# Editing an antibody Fv against a bacterial DUF4304 protein

The starting design is an antibody Fv that sits across the strands of a bacterial DUF4304 domain-containing protein and reaches a helix near its N-terminus. All structures and binding outcomes here are computed predictions, not measurements.

Target: MQTNSMLELARETRKKIRGVFRERVDTIAGYDFVDEPNHQMFKLNFAAYNYSWVQFNYENDFFEIYVFFNSDEGLLLSKENSRYSEISDWDSYLKEIMTKIESHIPEKYLKAKGWR

Starting design: VH: QVQLLESGGKLVKPGGSLRLSCAASGFLFKLHSFIWIRQAPGKGLEWISYISDFRSSTIYADSLMGRFTISRDNAKNSLYLQMNSLRTEDTAVYYCAREGVVPLDDLFASTVIGHWGQGTLVTVSS VL: DIVMTQSPLSLPVTPGEPASISCRSSQSLRFSGFGNYLEWYLQKPGQSPQLLIYLASNRFSGVPDRFSGSGSGTDFTLKISRVEAEDAGVYYCMQPYSTRRTFGGGTKVEIK

Here is the predicted structure of the unmutated complex.
């Protein structure tokens, strides 16, 4: 029987993302759950602004946030080797991420959808 | 189009070494975990190694006794299996495989072995 | 490692007849909140394996509804309601409960 602290952490992370992105995100899907003594992992996927496809990766306290432009191309939005436990203010961190995501969306689209 | 193509399988002598490659295309390679699975002639499937996407964490079947090393090169969209101290029981078709996702409740998903390569034959014989 | 035991090892079947394959794990495969982590794969002659069933009972996309999976905990079954010629091959159960995935020994289904 496996205890599921990664499910709980994924749910907490989903709440943090939704709390910052609010209407800019609809569904946040989670997958690749591993909760073993030496390997703890989960992933979250969501569309931001109904435009950018975002992936949040967690593995052994490290995390990364990645945005896709297509099936073969993406961009790392987080700093390399970021640690989940070292972020004291997720709201501020995720607001910076949201700003970076927005910077890759055409201004015309943002205005048309009412984000500006 | 997801594609996985193994290469490097050949005849080697016991005690020898061999590196297998798996070339991948049609997806963002760095965002996926990979496995090597082998099948000895006339036998069943045996999972042998795994490498995670984000931190490249590696896990091996105990039967390998530290003789194999899985690695990845995200810049070349390639997965590797370095096999050392080969034995006759290592004779098998070696498959690389990419993990995929299938839906669960609560918008969560499970992981499956979604795409398999065609395999490459390694023969270890005097 | 989690040991997966399949039976029977060989299963000759007349086309149109049902087939049933058993798989037993050495420990529970129930993952709290998500169900039973048991998959079924088919390897047709000369081909790579393909996924049939995930989470014990869910058919993968494109898999005919004559395939069904059931079971929980440590005991699982794959059923084919009416075997067709293209169903010939070796069926494997596999547990992804642990990152150290393990397969059952296989059940060879032969069409008579």
């Amino acid at each position: 029987m496996q205890t599921n602290s990664m499910l709980e952490l994924a749910r907490e992370t989903r709440k943090k993302i939704r709390g910052v992105f609010r209407e800019r995100v609809d569904t946040i899907a989670g997958y690749d759950f591993v909760d073993e003594p030496n390997h703890q992992m989960f992933k979250l996927n969501f569309a931001a602004y109904n435009y950018s496809w975002v992936q949040f990766n967690y593995e052994n306290d490290f995390f990364e946030i990645y945005v896709f432009f297509n099936s073969d191309e993406g961009l790392l939005l987080s700093k390399e080797n970021s640690r989940y436990s070292e972020i004291s203010d997720w709201d501020s961190y995720l607001k910076e991420i949201m700003t970076k995501i927005e910077s890759h969306i055409p201004e015309k689209y943002l205005k048309a959808k009412g984000w500006r | 189009q997801v594609q996985l193509l193994e290469s490097g399988g050949k005849l080697v002598k016991p005690g020898g070494s061999l590196r297998l490659s798996c070339a991948a295309s049609g997806f963002l390679f760095k965002l996926h975990s990979f496995i090597w699975i082998r099948q000895a002639p006339g036998k069943g499937l045996e999972w042998i190694s795994y490498i995670s996407d984000f931190r490249s964490s590696t896990i091996y079947a105990d039967s390998l006794m530290g003789r194999f090393t899985i690695s990845r090169d995200n810049a070349k969209n390639s997965l590797y299996l370095q096999m050392n101290s080969l034995r006759t029981e290592d004779t098998a078709v070696y498959y690389c495989a990419r993990e995929g996702v299938v839906p669960l409740d609560d918008l969560f998903a499970s992981t499956v072995i979604g795409h398999w390569g065609q395999g490459t034959l390694v023969t270890v014989s005097s | 490692d989690i040991v997966m035991t399949q039976s029977p090892l060989s299963l000759p079947v007349t086309p149109g007849e049902p087939a049933s394959i058993s798989c037993r794990s050495s420990q529970s495969l129930r993952f709290s909140g998500f169900g039973n982590y048991l998959e079924w794969y088919l390897q047709k002659p000369g081909q790579s394996p393909q996924l049939l069933i995930y989470l014990a009972s869910n058919r993968f996309s494109g898999v005919p509804d004559r395939f069904s999976g059931s079971g929980s905990g440590t005991d699982f079954t794959l059923k084919i309601s009416r075997v067709e010629a293209e169903d010939a091959g070796v069926y494997y159960c596999m547990q992804p409960y642990s990152t150290r995935r393990t397969f059952g020994g296989g059940t060879k289904v032969e069409i008579k």

Numbering is sequential along each chain. Binder residues are labelled heavy or light, and unlabelled contact partners belong to the target.

Heavy CDR-H1 lies against the target's Tyr66 and Phe68, while CDR-H2 gathers around Glu59. CDR-H3 pairs its backbone with Gly30 and extends to Arg11 and Arg14 on the helix. The light chain meets Asn4, Leu7 and Glu36. Each step edits the best design so far, called the parent sequence.

## Step 1: heavy Ala109→Trp

With heavy Ala109→Trp in CDR-H3, the modelled interaction gets much stronger. Alanine offers only a backbone hydrogen bond to Gly30. Tryptophan keeps it and lays its broad ring against Ala29, Tyr31 and Asn45. Covering this strand surface apparently outweighs the loss of heavy Phe108's contacts with Arg11 and Arg14 and light Thr99's bond to Glu36. The edit is kept.

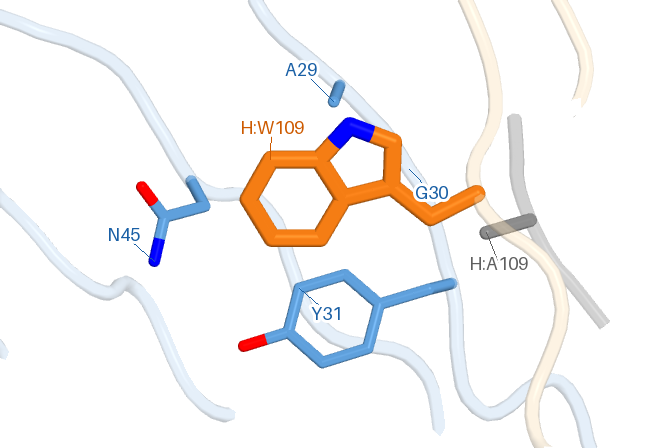
Heavy Ala109→Trp beside target Ala29, Gly30, Tyr31 and Asn45, with the old side chain gray, the new one orange and target residues blue. Each close-up shows one of several predicted models, with close polar atoms joined by dashes; a bond that most other predictions lack is treated as absent in the text.

## Step 2: heavy Ser33→Asn + Ser57→Ile + Val101→His

Heavy Ser33→Asn + Ser57→Ile + Val101→His is predicted to bind better. Heavy Asn33 in CDR-H1 and heavy His101 in CDR-H3 both gain hydrogen bonds to Asp32, and the histidine preserves valine's contact with Tyr31. In CDR-H2, heavy Ile57 stays against His39 and trades serine's hydrogen bond to Glu59 for packing. Hydrogen-bond donors suit the Asp32 carboxylate, but no edit can be credited separately. All three carry forward.

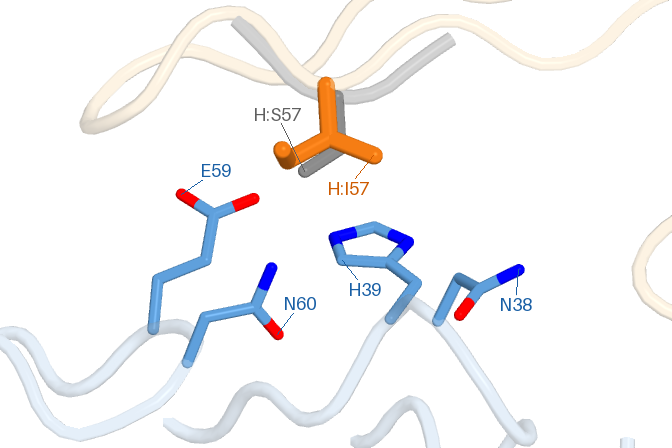
Heavy Ser57→Ile near target Asn38, His39, Glu59 and Asn60.

## Step 3: heavy Asp53→Ser

Heavy Asp53→Ser in CDR-H2 ranks about level with the parent sequence. Aspartate forms a salt bridge with Lys43 but sits close to the acidic Asp32 and Glu59. Serine hydrogen-bonds to Lys43 instead, as heavy Asn33 now does too. Lost attraction and relieved repulsion may cancel, and aspartate stays.

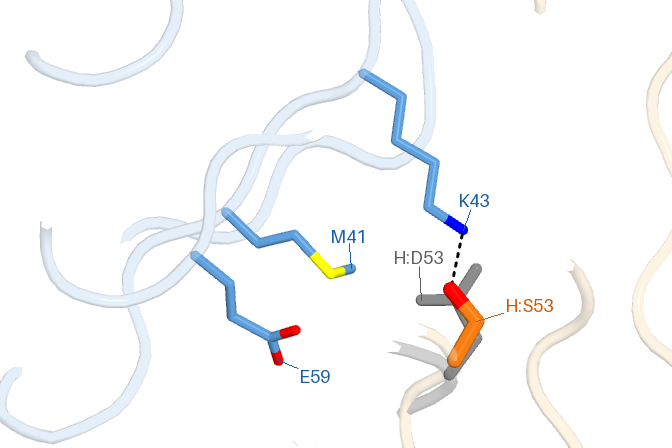
Heavy Asp53→Ser with target Met41, Lys43 and Glu59.

## Step 4: heavy Leu31→Pro + Ile57→Met + Ile59→Leu

The combination heavy Leu31→Pro + Ile57→Met + Ile59→Leu underperforms in silico and is dropped. Proline gains a backbone hydrogen bond to Lys43 but loses leucine's contact with Phe68, while neighbouring heavy Lys30 switches from Tyr66 to Glu64. In CDR-H2, methionine keeps the same partners, and heavy position 59 loses a marginal contact with His39. Withdrawal from the aromatic patch is a plausible cause, though it is not isolated.

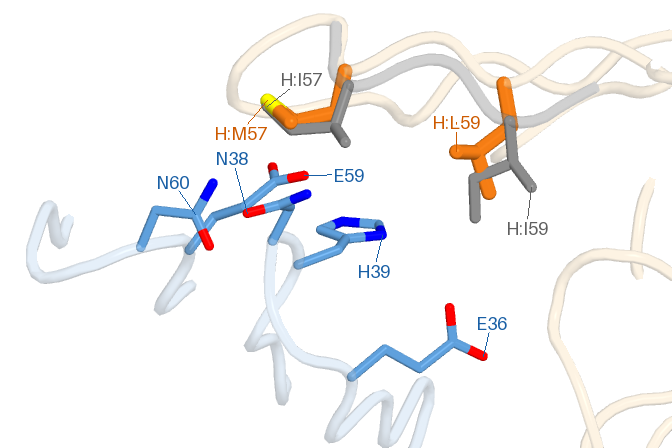
Heavy Ile57→Met + Ile59→Leu near target Glu36, His39 and Glu59.

## Step 5: heavy Leu107→Phe

Heavy Leu107→Phe in CDR-H3 leaves predicted binding about unchanged. Leucine touches Arg14 and bonds to the Gly30 backbone. The ring reaches further, to residues including Leu7, Ala10, Phe33 and Leu44. However, heavy Phe108 loses Gly30 and heavy Trp109 loses Tyr31, so the loop may simply be redistributing its packing. Leucine remains.

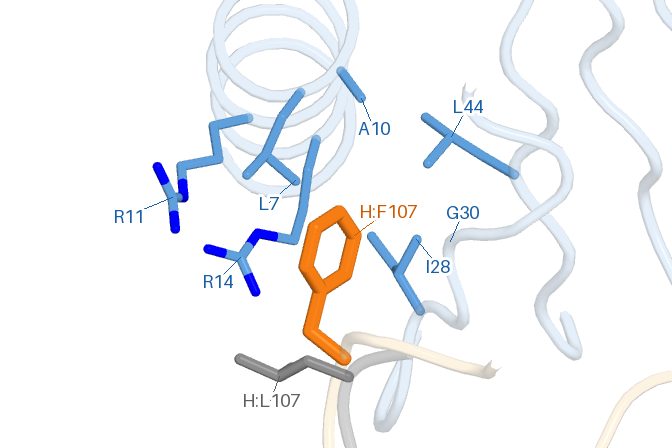
Heavy Leu107→Phe among target Leu7, Ala10, Arg11, Arg14 and Leu44.

## Step 6: light Gly33→Asp

After light Gly33→Asp in CDR-L1, the design ranks about the same. Neither residue holds a steady contact with the target, so the added charge seems to have no partner. Light Phe31 loses touch with Gln2 at no evident cost. The edit is set aside.

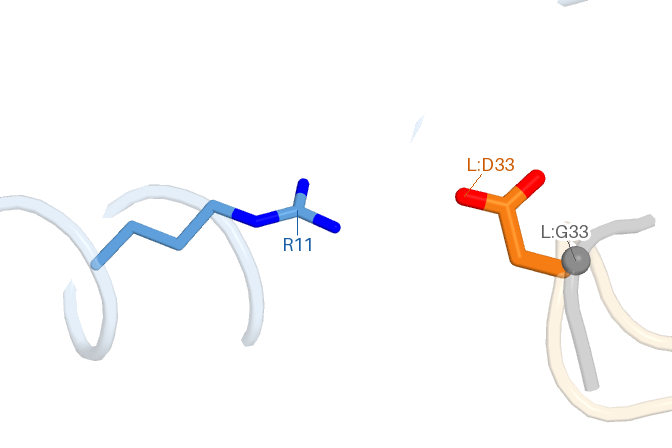
Light Gly33→Asp shown with target Arg11.

## Step 7: light Tyr97→Arg

Light Tyr97→Arg in CDR-L3 makes no clear difference in silico. Tyrosine's hydrogen bond to Gln2 disappears, as does light Phe31's contact there, and arginine finds no lasting replacement. This suggests that the target's N-terminal tip contributes little. The parent sequence stands.

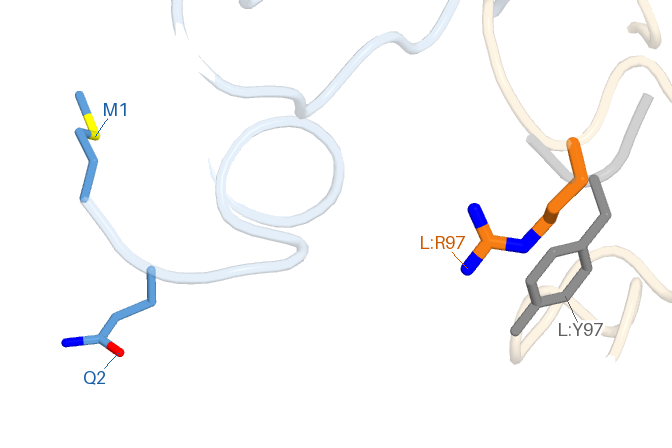
Light Tyr97→Arg near target Met1 and Gln2.

## Step 8: light Phe31→Tyr

The modelled interaction holds steady with light Phe31→Tyr. This CDR-L1 ring moves from Gln2 to Asn4, apparently exchanging one peripheral contact for another of similar value. Phenylalanine is retained.

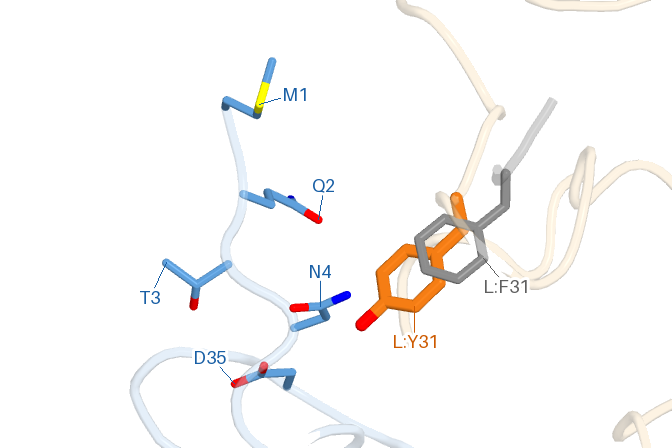
Light Phe31→Tyr beside target Gln2, Thr3 and Asn4.

## Step 9: light Phe34→Tyr

Light Phe34→Tyr in CDR-L1 is predicted to bind about as well as the parent sequence. The ring still rests on Leu7 and adds a hydrogen bond to Arg11. Such a bond may gain little if it only replaces bonds to water. The edit is not kept.

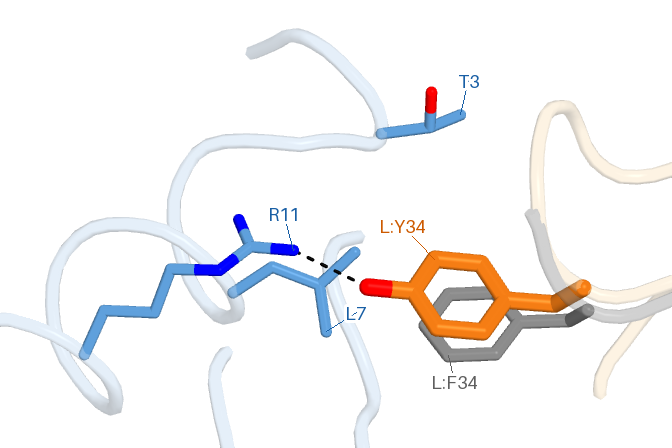
Light Phe34→Tyr with target Thr3, Leu7 and Arg11.

## Step 10: heavy Leu31→Phe

Heavy Leu31→Phe in CDR-H1 outperforms the parent sequence in silico. Where leucine touches only Phe68, phenylalanine lies against both Tyr66 and Phe68. A larger, flat side chain probably fits this pair of aromatic rings more fully. The edit joins the parent sequence.

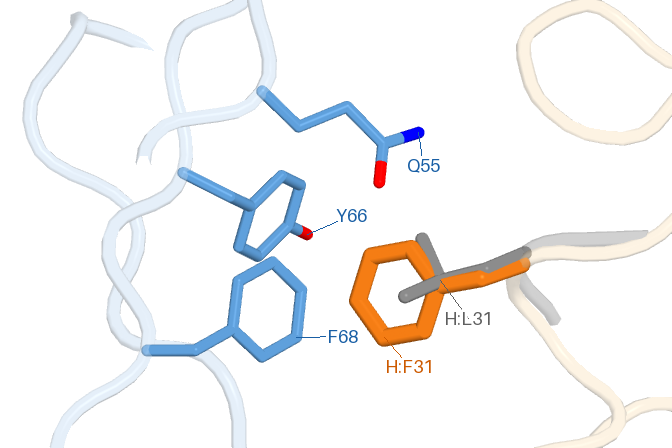
Heavy Leu31→Phe beside target Gln55, Tyr66 and Phe68.

## Step 11: heavy Lys30→Arg

With heavy Lys30→Arg in CDR-H1, the ranking is essentially unchanged. Lysine's hydrogen bond to Tyr66 gives way to a salt bridge with Glu64, and light Thr99 loses its packing against Glu36. The exchange looks roughly even, and lysine stays.

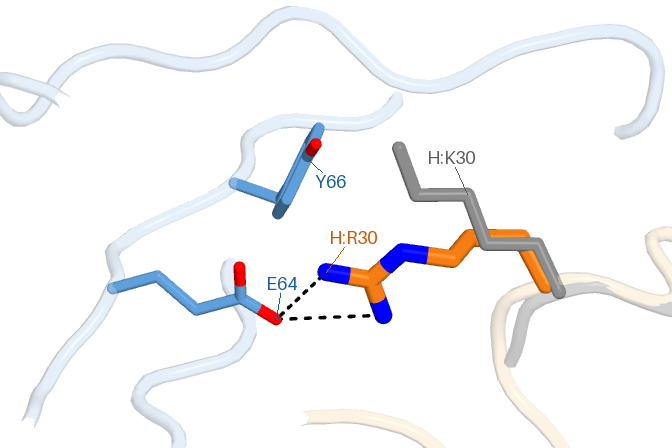
Heavy Lys30→Arg near target Glu64 and Tyr66.

## Step 12: heavy Phe31→Leu + Glu99→Asp + Leu107→Pro

Heavy Phe31→Leu + Glu99→Asp + Leu107→Pro ranks worse and is discarded. Heavy Leu31 touches Trp53 and Phe68 but gives up Tyr66. In CDR-H3, aspartate still leaves a negative charge near Asp32. Proline keeps the Gly30 bond and touches Ile28, but loses the backbone bond to Arg14, while heavy His101 and heavy Trp109 each shed some packing. Undoing step 10 probably contributes, although the other edits may share the cost.

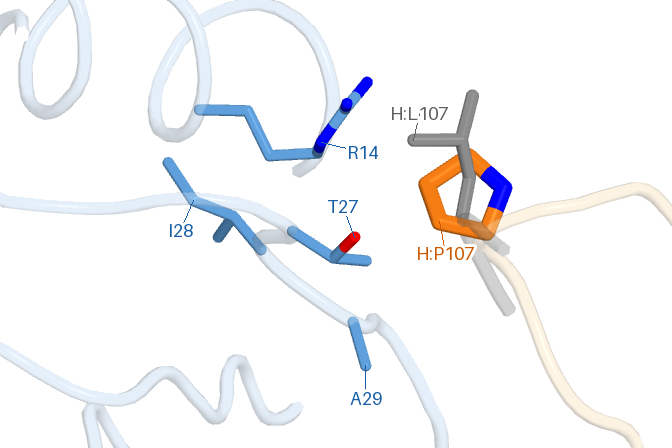
Heavy Leu107→Pro with target Arg14, Thr27, Ile28 and Ala29.

## Step 13: heavy Ser52→Gln

With heavy Ser52→Gln in CDR-H2, the modelled interaction gets much weaker. Glutamine still hydrogen-bonds to Glu59 and also reaches Met41. Around it, however, heavy Tyr50 loses His39 and heavy Arg55 loses its backbone bond to Glu59. The longer side chain probably pushes a closely fitted loop out of place. Serine remains.

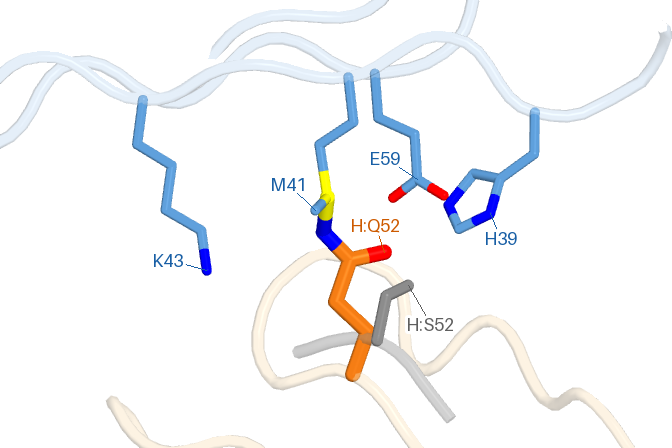
Heavy Ser52→Gln among target His39, Met41, Lys43 and Glu59.

## Step 14: light Phe34→Ile

Light Phe34→Ile performs on a par with the parent sequence in silico and is not adopted. Isoleucine loses the ring's contact with Leu7. Together with step 9, this suggests that the position matters little whether it gains a contact or loses one.

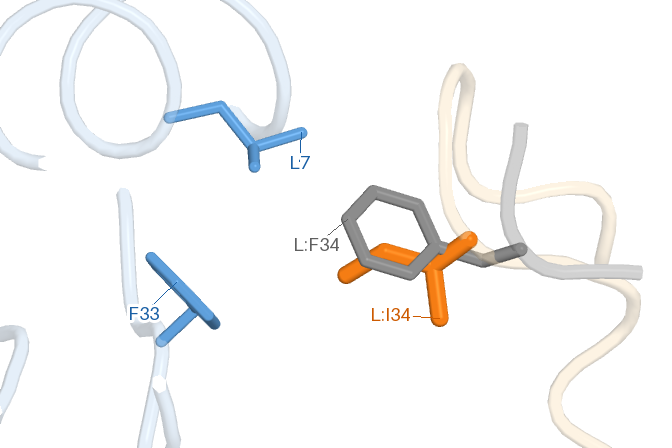
Light Phe34→Ile shown with target Leu7 and Phe33.

## Step 15: light Tyr97→Leu

Predicted binding is much the same after light Tyr97→Leu. In this parent sequence, tyrosine only grazes Met1 and Gln2, and leucine just brushes Met1, so there seems little to lose. Tyrosine stays.

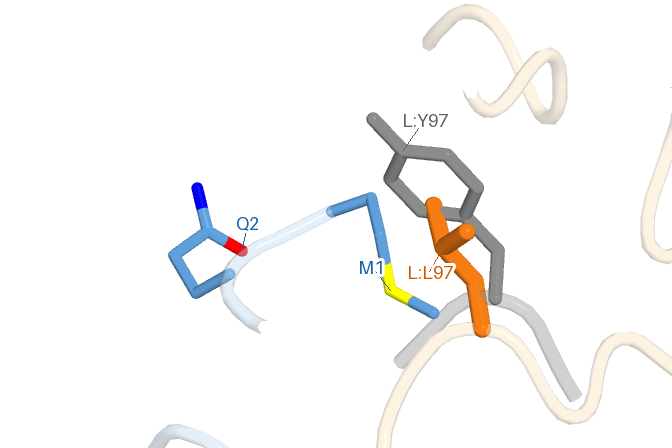
Light Tyr97→Leu near target Met1 and Gln2.

## Step 16: heavy Leu107→Phe

Heavy Leu107→Phe, now alongside heavy Phe31, again ranks about the same. The ring reaches beyond Arg14 to Leu7, Phe33 and Leu44, while heavy Phe108 loses Leu7 and Gly30 and heavy Trp109 loses Tyr31. The adjacent rings appear to compete for the same surface. The edit is left out.

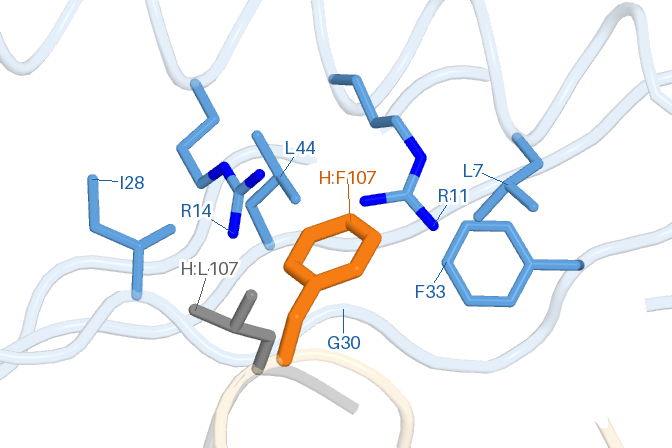
Heavy Leu107→Phe among target Leu7, Arg14, Gly30, Phe33 and Leu44.

## Step 17: heavy Phe54→Gly + Arg55→Asn + Leu107→Tyr

Heavy Phe54→Gly + Arg55→Asn + Leu107→Tyr is predicted to bind far worse and is rejected. Glycine removes a CDR-H2 ring that spans Asn57, Glu59, Phe62, Phe63 and Glu64. Asparagine still bonds to Glu59 but lacks arginine's reach to Phe62 and Asn81. Tyrosine loses the backbone bond to Arg14, while heavy Trp109 loses Ala29 and Asn45 and heavy Thr111 its bond to Asp32. Stripping CDR-H2 is probably costly, but both loops change, so the causes cannot be separated.

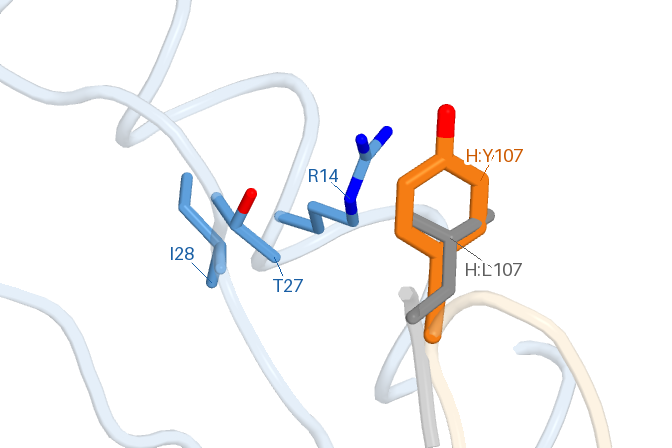
Heavy Leu107→Tyr beside target Arg14, Thr27 and Ile28.

## The final design: heavy Leu31→Phe + Ser33→Asn + Ser57→Ile + Val101→His + Ala109→Trp

The best design is the one reached in step 10. It ranks far better than the start, and its interface is predicted with confidence.

Final design: VH: QVQLLESGGKLVKPGGSLRLSCAASGFLFKFHNFIWIRQAPGKGLEWISYISDFRSITIYADSLMGRFTISRDNAKNSLYLQMNSLRTEDTAVYYCAREGHVPLDDLFWSTVIGHWGQGTLVTVSS VL: DIVMTQSPLSLPVTPGEPASISCRSSQSLRFSGFGNYLEWYLQKPGQSPQLLIYLASNRFSGVPDRFSGSGSGTDFTLKISRVEAEDAGVYYCMQPYSTRRTFGGGTKVEIK

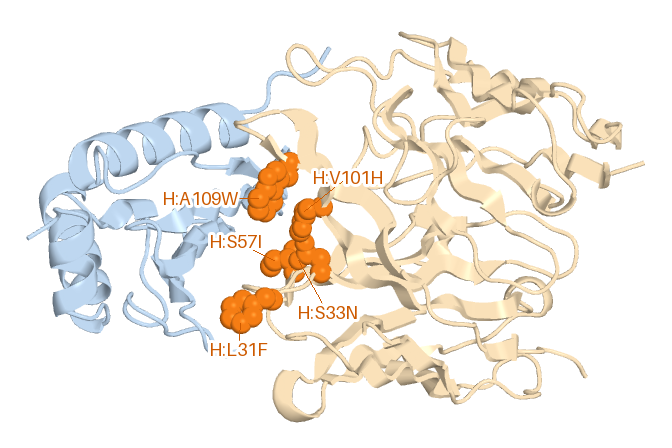
The whole final complex, with the target pale blue, the binder pale orange and side chains that differ from the start as orange spheres.

## What this target wants from a binder

The predictions favor aromatic side chains over the target's strands: tryptophan at heavy 109 against Ala29, Tyr31 and Asn45, and phenylalanine at heavy 31 against Tyr66 and Phe68. Each is supported by a single edit. Hydrogen-bond donors for Asp32 at heavy 33 and 101, with isoleucine at heavy 57, are supported only as a group.

They also favor preserving CDR-H3's backbone pairing with Gly30 and the fit of CDR-H2 around Glu59. That means a small serine at heavy 52 and, on less direct evidence, a ring at heavy 54 and a long arginine at heavy 55.

The changes to avoid are a longer side chain at heavy 52 and, probably, trimming heavy 54 and 55 or moving heavy 31 off the aromatic patch. Phenylalanine at heavy 107, which gains contacts as its neighbours lose them, brings no predicted benefit, and neither do the light-chain edits tried near the target's N-terminus.